Engineer: A histidine in a loop of the target lies at the heart of the site where the starting nanobody sits. The target is a ricin B lectin domain-containing protein from Gnathostomata, possibly just one domain of it.

The target sequence is: MIPSFGAFYQAVTMHRQKPDNRVPDHQDIAFGALQQGSNCLDTLGHFADGVVGVYECHNAGGNQEWALTKGKSVKHMDLCLTVVDRVAGSLIKLQGCRDNDSRQKWEQIENNAKLRHVGSNLCLDSRNTRSGGLTVEICNPSLSQQWKFTLNLQQ

The starting nanobody is: QVQLVESGGGLVQPGGSLRLSCAASGFSLSDYAPGWYRQAPGKQRELVARFTVSGRLNYADSVKGRFTISGDNAKNTVYLQMNSLKPEDTAVYYCNAITPFPPPGRPYYQYWGQGTQVTVSS

Computed backbone of the complex, before any changes:
């Protein structure tokens, strides 16, 4: 049996059966794909403790759909981007969202063109995605730190 | 067994309208995120319009207000209504369906139609 097509349908069907509980859109700061040029932030199908990466933007939601919430989390479903170690070069992990977790607080800076971790003042960076995943790094003008949400809802 | 078939392309004058259709067979479009891309000569293929898996509609900025994507699940078909056509809309238009949730280590699966030519010229 060649399961790739069947497994593919099962994964899609499972997501489509998800409850229609929606985070209030008008409370989000930003929403949609988080873009860096033609690439988008992508869960790569990972769950808790997984790394995140980039993939060509498809604008279909799914693993490329993120919210910057009122609580300053960058959220995909029930998972949030988490700075595990507050040291430049440290990997970003997906972890369960927790309202008071300072490791999960992010802000847009430089006219909504970069994402900075609150508290550490390190920036989301794609420079190491080929070797391990997204990291936090000292903020700089590199294109690897340029990130824009497709929808900015608070302005 | 699985295919997407576009129809409805053609030659139209500026300001005119066309409606493209894409019928899927061998799978249900409701299990995918269907969309339309276009490619003009010498340019990269670009997104025109797409449904997300949650039902939101995404449009390229260049077509917002002029183009409308819609679907008919009973006919397993997605449409692109193109109004107020401009010469820069001239391209081959491709139907696409993609899974937005591939599991780890698996590529995104996409199905592509063969394309239908749209030419906007006086």
């Amino acid at each position: 049996m060649i399961p790739s097509f069947g497994a593919f349908y099962q994964a899609v069907t499972m997501h489509r059966q998800k409850p229609d509980n929606r985070v209030p859109d008008h409370q989000d700061i930003a929403f949609g794909a988080l873009q860096q040029g033609s690439n988008c932030l992508d869960t790569l199908g990972h769950f808790a403790d997984g790394v995140v990466g980039v993939y060509e933007c498809h604008n279909a939601g799914g693993n490329q759909e993120w919210a910057l919430t009122k609580g300053k989390s960058v959220k995909h479903m029930d998972l949030c981007l988490t700075v595990v170690d507050r040291v430049a070069g440290s990997l970003i992990k997906l972890q369960g969202c927790r309202d008071n977790d300072s490791r999960q607080k992010w802000e847009q800076i430089e006219n909504n063109a970069k994402l900075r971790h609150v508290g550490s003042n390190l920036c989301l960076d794609s420079r190491n995605t080929r070797s391990g995943g997204l990291t936090v790094e000292i903020c700089n003008p590199s294109l690897s730190q340029q990130w824009k949400f497709t929808l900015n809802l608070q302005q | 067994q699985v295919q997407l078939v576009e129809s409805g392309g053609g030659l139209v004058q500026p300001g005119g309208s066309l409606r493209l259709s894409c019928a899927a067979s061998g799978f249900s479009l409701s299990d995918y995120a269907p969309g339309w891309y276009r490619q003009a000569p010498g340019k990269q293929r670009e997104l025109v319009a797409r449904f997300t898996v949650s039902g939101r509609l995404n449009y390229a900025d260049s077509v917002k207000g002029r183009f409308t994507i819609s679907g008919d699940n009973a006919k397993n078909t997605v449409y692109l209504q193109m109004n107020s056509l401009k010469p820069e809309d001239t391209a081959v238009y491709y139907c696409n369906a993609i899974t937005p949730f591939p599991p780890p280590g698996r590529p995104y699966y996409q199905y592509w139609g063969q394309g239908t030519q749209v030419t906007v010229s006086s």

How should the structures and outcomes be read?

Analyst: All of them are computed, and none is measured. Numbering runs sequentially along each chain, without an antibody scheme, so that histidine is target H58. Each variant is compared with the reference, the best design up to that point.

Engineer: What does R50E+Y109S do to the starting design?

Analyst: It is predicted to be severely damaging, leaving no reliable pose. Binder R50, in CDR2, hydrogen-bonds to the backbone of target H58 and rests against target A60, while Y109 in CDR3 only grazes target S4. Glutamate cannot donate that hydrogen bond, so R50E is the likelier cause, though the changes are not separated.

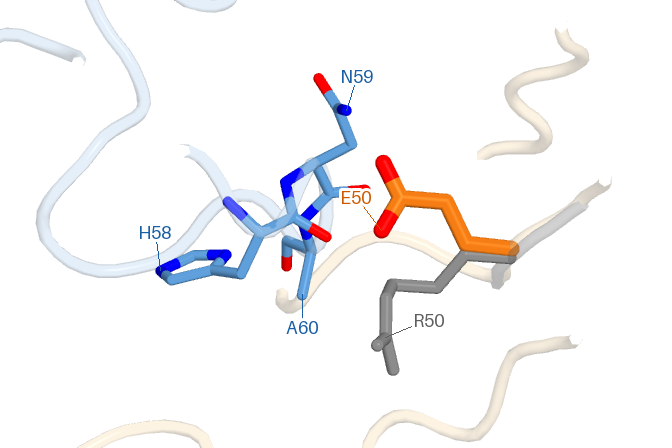
R50E, laid onto the earlier design's pose near target H58, N59 and A60, with the old side chain gray, the new one orange and target residues blue. The close-ups each come from a single predicted structure, whose polar contacts are dashed; the description keeps to bonds found in a majority of the models.

Engineer: What about G26L, in CDR1?

Analyst: The change is predicted to be tolerated, with no real gain. The pose shifts, but neither glycine nor leucine keeps in contact with the target, so the added hydrophobic surface apparently has nothing to bury against.

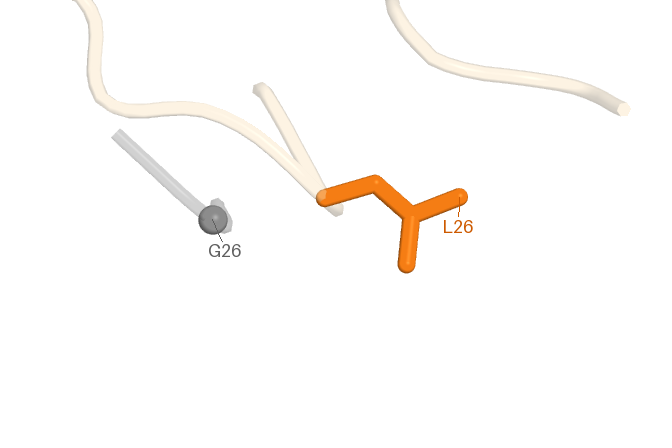
G26L, with no target residue close enough to be drawn.

Engineer: And D31W, in the same loop?

Analyst: The modelled interaction stays about as strong. Binder D31 has no lasting partner, whereas tryptophan leans on target Q10 in a shifted pose. A new contact does not necessarily make a better design. The starting sequence remains the reference.

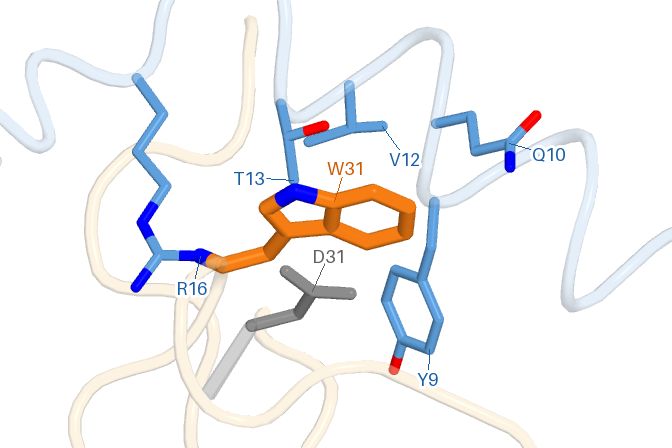
D31W with target Y9, Q10, V12, T13 and R16.

Engineer: How does I98W fare in CDR3?

Analyst: It brings a large predicted loss. Binder I98 packs against target H58, and with tryptophan there is no dependable pose. A plausible reading is that the space beside the histidine fits isoleucine's shape and cannot accept a broad double ring.

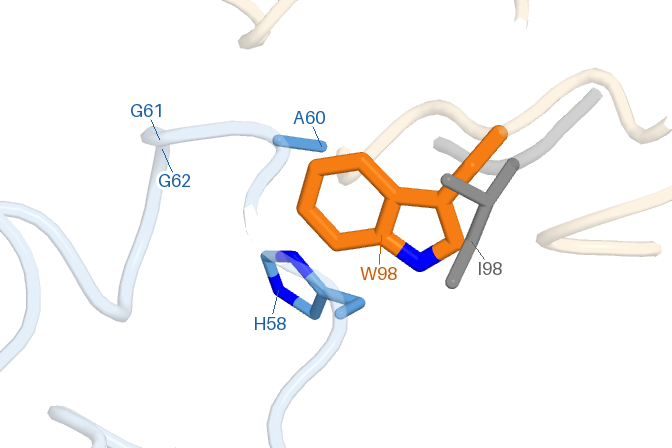
I98W, laid onto the earlier design's pose, with target H58, A60, G61 and G62.

Engineer: What happens with Y108W?

Analyst: The modelled interaction gets much weaker. Binder Y108, in CDR3, hydrogen-bonds to target D42 and H58 and packs against target Y55 and H58. The variant has no trustworthy placement. Tryptophan is still aromatic, but it is larger and lacks the hydroxyl, so it probably cannot reproduce that combination.

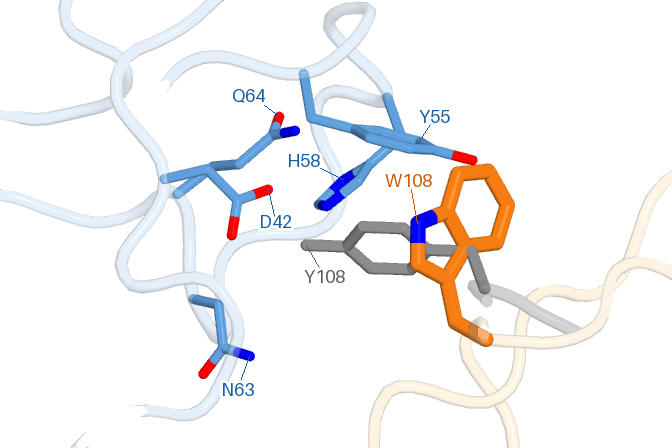
Y108W, laid onto the earlier design's pose, with target D42, Y55, H58, N63 and Q64.

Engineer: And F27T+I98L together?

Analyst: The pair is predicted to be damaging, and its pose is uncertain. Binder F27, in CDR1, has no steady contact with the target, though it may support its own loop. Leucine at 98 keeps isoleucine's size but moves the branch, which could spoil the fit against target H58. Either change could be responsible.

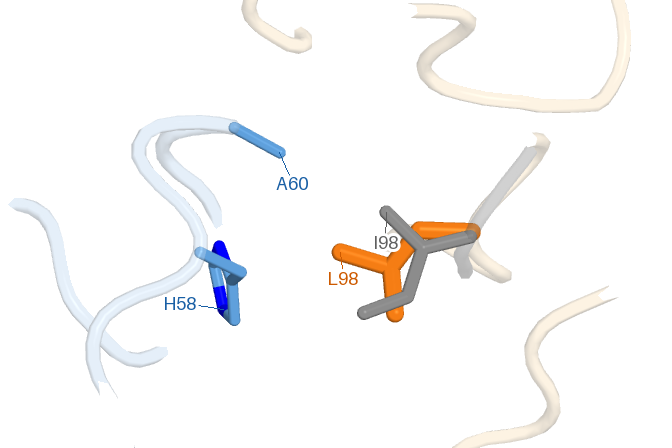
I98L, laid onto the earlier design's pose, with target H58 and A60.

Engineer: What comes of D31Q+V53I?

Analyst: This is a predicted gain, and the variant becomes the reference. Binder Q31 stays clear of the target, as the aspartate did. In CDR2, I53 keeps the backbone-to-backbone hydrogen bond that valine made with target A60. The pose shifts, and binder P100 now also packs against target G61. Closer seating on that loop may explain the gain, but neither change can be credited alone.

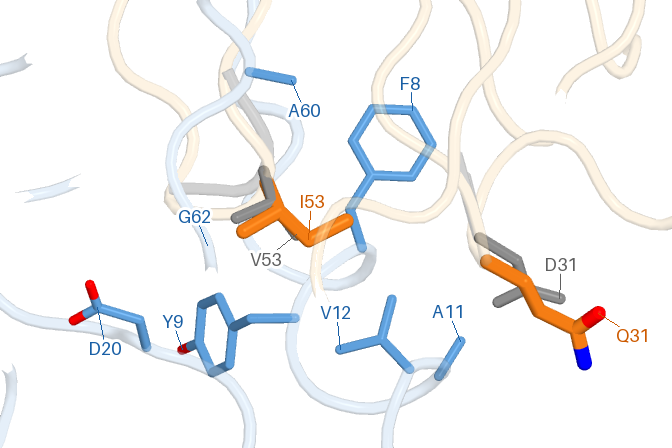
V53I and D31Q with target F8, Y9, A11, V12, D20, A60 and G62.

Engineer: With those carried forward, what does I53R do?

Analyst: It is predicted to be strongly damaging. The reference's backbone bond to target A60 gives way to a complex with no reliable pose. Although that bond uses no side-chain atoms, a long, charged arginine may be hard to accommodate where compact, branched valine and isoleucine both fit.

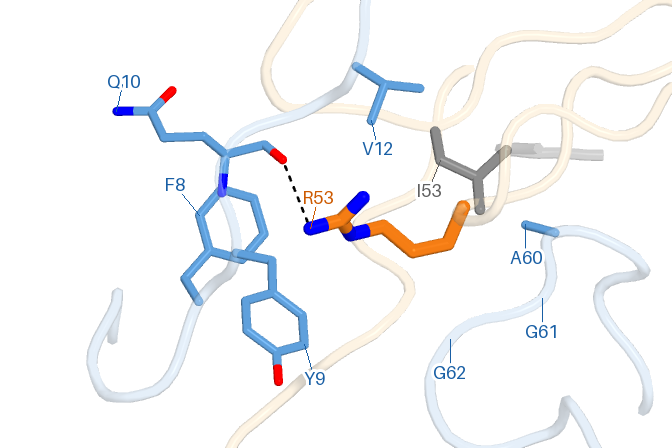
I53R with target F8, Y9, Q10, V12, A60, G61 and G62.

Engineer: And S54D, next door?

Analyst: A large predicted loss follows, with no settled pose. Binder S54 lightly brushes target D20, N21, R22 and E65. Aspartate would put a negative charge near two acidic side chains, so repulsion is a reasonable inference, despite the nearby arginine.

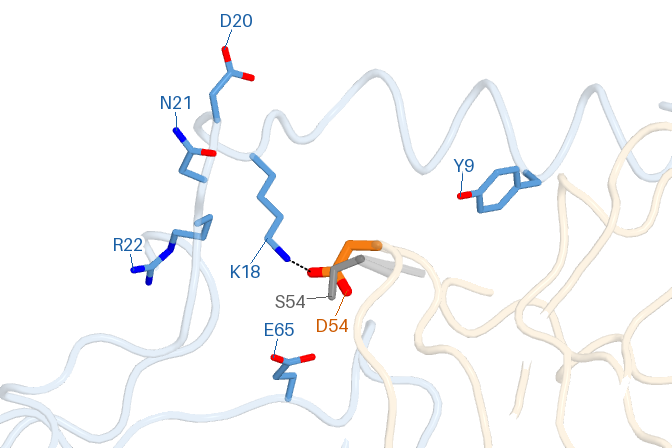
S54D with target Y9, K18, D20, N21, R22 and E65.

Engineer: What about F51W, also in CDR2?

Analyst: The modelled interaction gets weaker. Binder F51 only skims target A60, and tryptophan holds no steady target contact. The pose shifts, and binder R56 loses its salt bridge with target E65. The larger ring may disturb how CDR2 sits, with the cost appearing further along the loop.

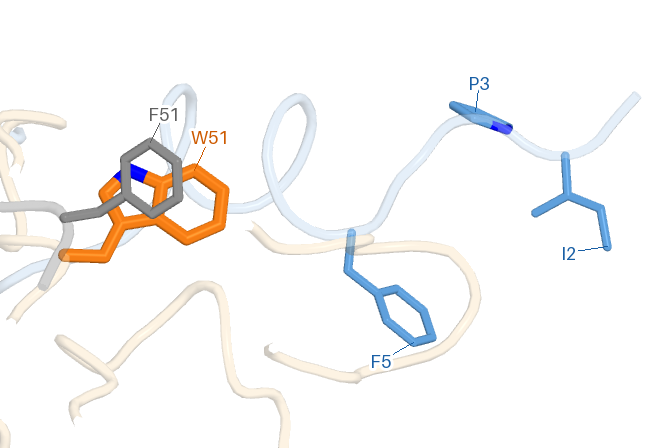
F51W with target I2, P3 and F5.

Engineer: How does P102R turn out in CDR3?

Analyst: It is predicted to be highly advantageous and becomes the reference. Binder P102 makes a backbone hydrogen bond to target N63. Arginine instead forms a salt bridge with target D42 and packs against target L44 and Y55. That suits its chemistry, with a charged tip for the acid and a long stem for the nonpolar surfaces. In the shifted pose binder Y108 loses its hydrogen bond to target H58, a cost the new contacts seem to outweigh.

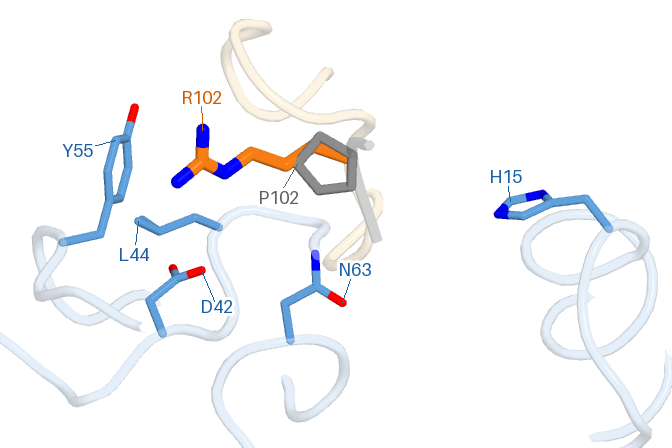
P102R with target H15, D42, L44, Y55 and N63.

Engineer: What does F101G do beside that arginine?

Analyst: The modelled interaction gets far weaker. Binder F101 lies against target G62 and M77, whereas glycine merely grazes target N63 in a shifted pose. Removing the ring gives up hydrophobic packing and probably also leaves CDR3 more flexible.

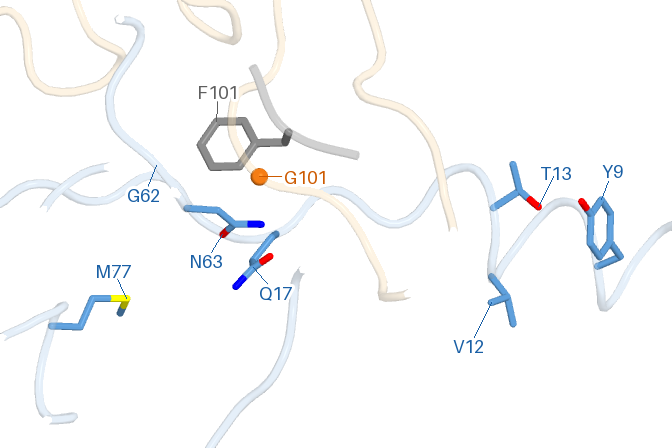
F101G with target Y9, V12, T13, Q17, G62, N63 and M77.

Engineer: And T99D, in the same stretch?

Analyst: That change is predicted to be advantageous, so it joins the reference. Binder T99 has no lasting target contact, while aspartate packs against target K18 and forms a salt bridge with it. Here an added acid finds a positive partner. The pose is different, however, so the gain may reflect a wider rearrangement as well as that ion pair.

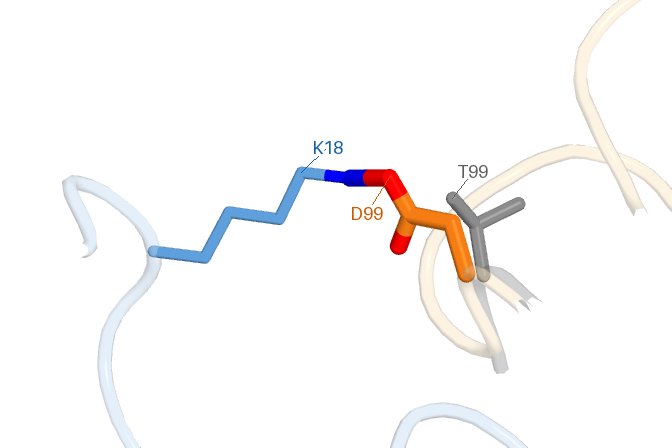
T99D beside target K18, with the old binder laid onto the new pose.

Engineer: What is the outcome of S54Q?

Analyst: It is predicted to be tolerated, leaving the reference unchanged. In the current pose binder S54 has a backbone hydrogen bond to target Q10. Glutamine instead packs against target N21 and hydrogen-bonds to target E65, apparently an even trade. Unlike aspartate, a neutral amide can donate a hydrogen bond to that acid without bringing a like charge.

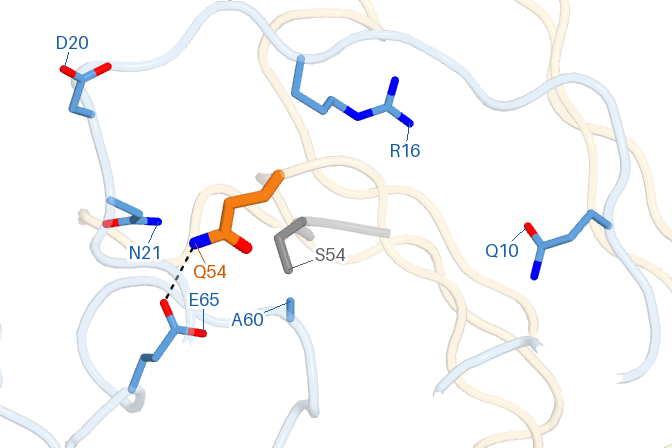
S54Q with target Q10, R16, D20, N21, A60 and E65.

Engineer: What about Y32H, in CDR1?

Analyst: There is no clear predicted gain or loss, and the tyrosine stays. Binder Y32 makes a backbone hydrogen bond to target Y9, while histidine only brushes target R16 as the pose shifts. The contacts do not explain why losing that bond costs so little.

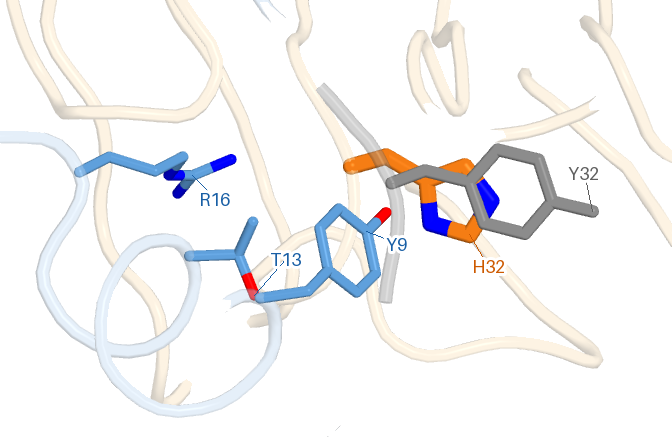
Y32H with target Y9, T13 and R16.

Engineer: And I53T+R56P, both in CDR2?

Analyst: Together they give a predicted loss. Binder T53 retains the backbone bond to target A60 and adds hydrogen bonds to the backbones of target A60 and G62. With the pose shifted, binder S54 also gains one to target E65. But proline removes binder R56's salt bridge to E65, and binder P100 loses its packing against target G61. Those losses may outweigh the extra hydrogen bonds, and proline may strain the loop, though the two changes cannot be judged separately.

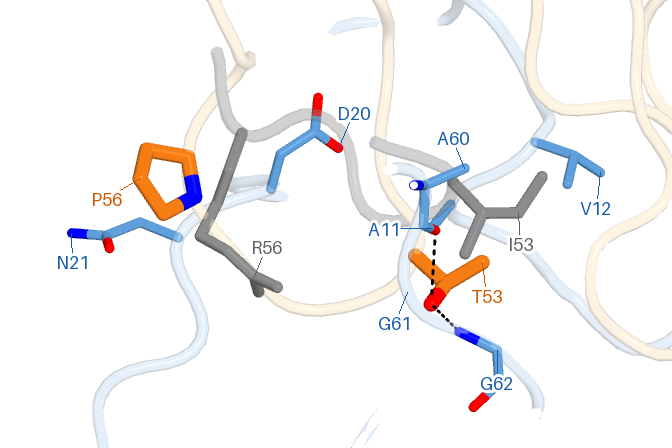
I53T and R56P with target A11, V12, D20, N21, A60, G61 and G62.

Engineer: Which design comes out best overall?

Analyst: The one carrying D31Q+V53I+T99D+P102R. Its modelled interaction is much stronger than that of the starting design, and its interface is predicted with confidence.

Its sequence is: QVQLVESGGGLVQPGGSLRLSCAASGFSLSQYAPGWYRQAPGKQRELVARFTISGRLNYADSVKGRFTISGDNAKNTVYLQMNSLKPEDTAVYYCNAIDPFRPPGRPYYQYWGQGTQVTVSS

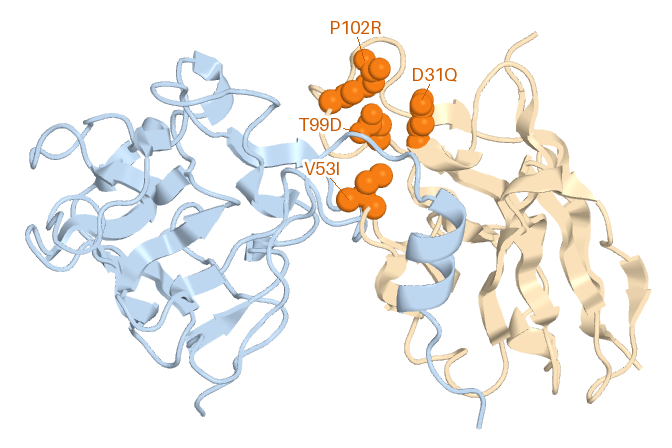
The whole final complex, with the target pale blue, the binder pale orange and the side chains that differ from the start shown as orange spheres.

Engineer: So what does this target want from a binder?

Analyst: The predictions favor a close fit around the target stretch from H58 to N63. Binder R50 and N58 hydrogen-bond to its backbone, I53, P100 and F101 bond to it through their own backbones, and L47, T52 and I98 pack against it. They favor keeping arginine at binder 50, isoleucine at 98, a compact, branched hydrophobic residue at 53, and phenylalanine at 101 to cover target G62 and M77.

Around that core, they favor complementary charges, with binder R56 facing target E65 and binder D99 facing target K18. Arginine is also favored at 102, although its salt bridge to target D42 is absent from the final pose, where it lies near the like charge of target K18. In that pose binder P104 covers target L44 and Y55, binder Y109 joins it on Y55, and CDR1 and binder F51 meet target Y9.

Binder positions 26, 31 and 32 accept the changes tried, and 54 accepts a neutral polar side chain. The predictions argue against an acid at 54, arginine at 53, glycine at 101, and tryptophan at 51, 98 or 108. Less certainly, since each comes paired with another change, they also disfavor replacing R50 or R56.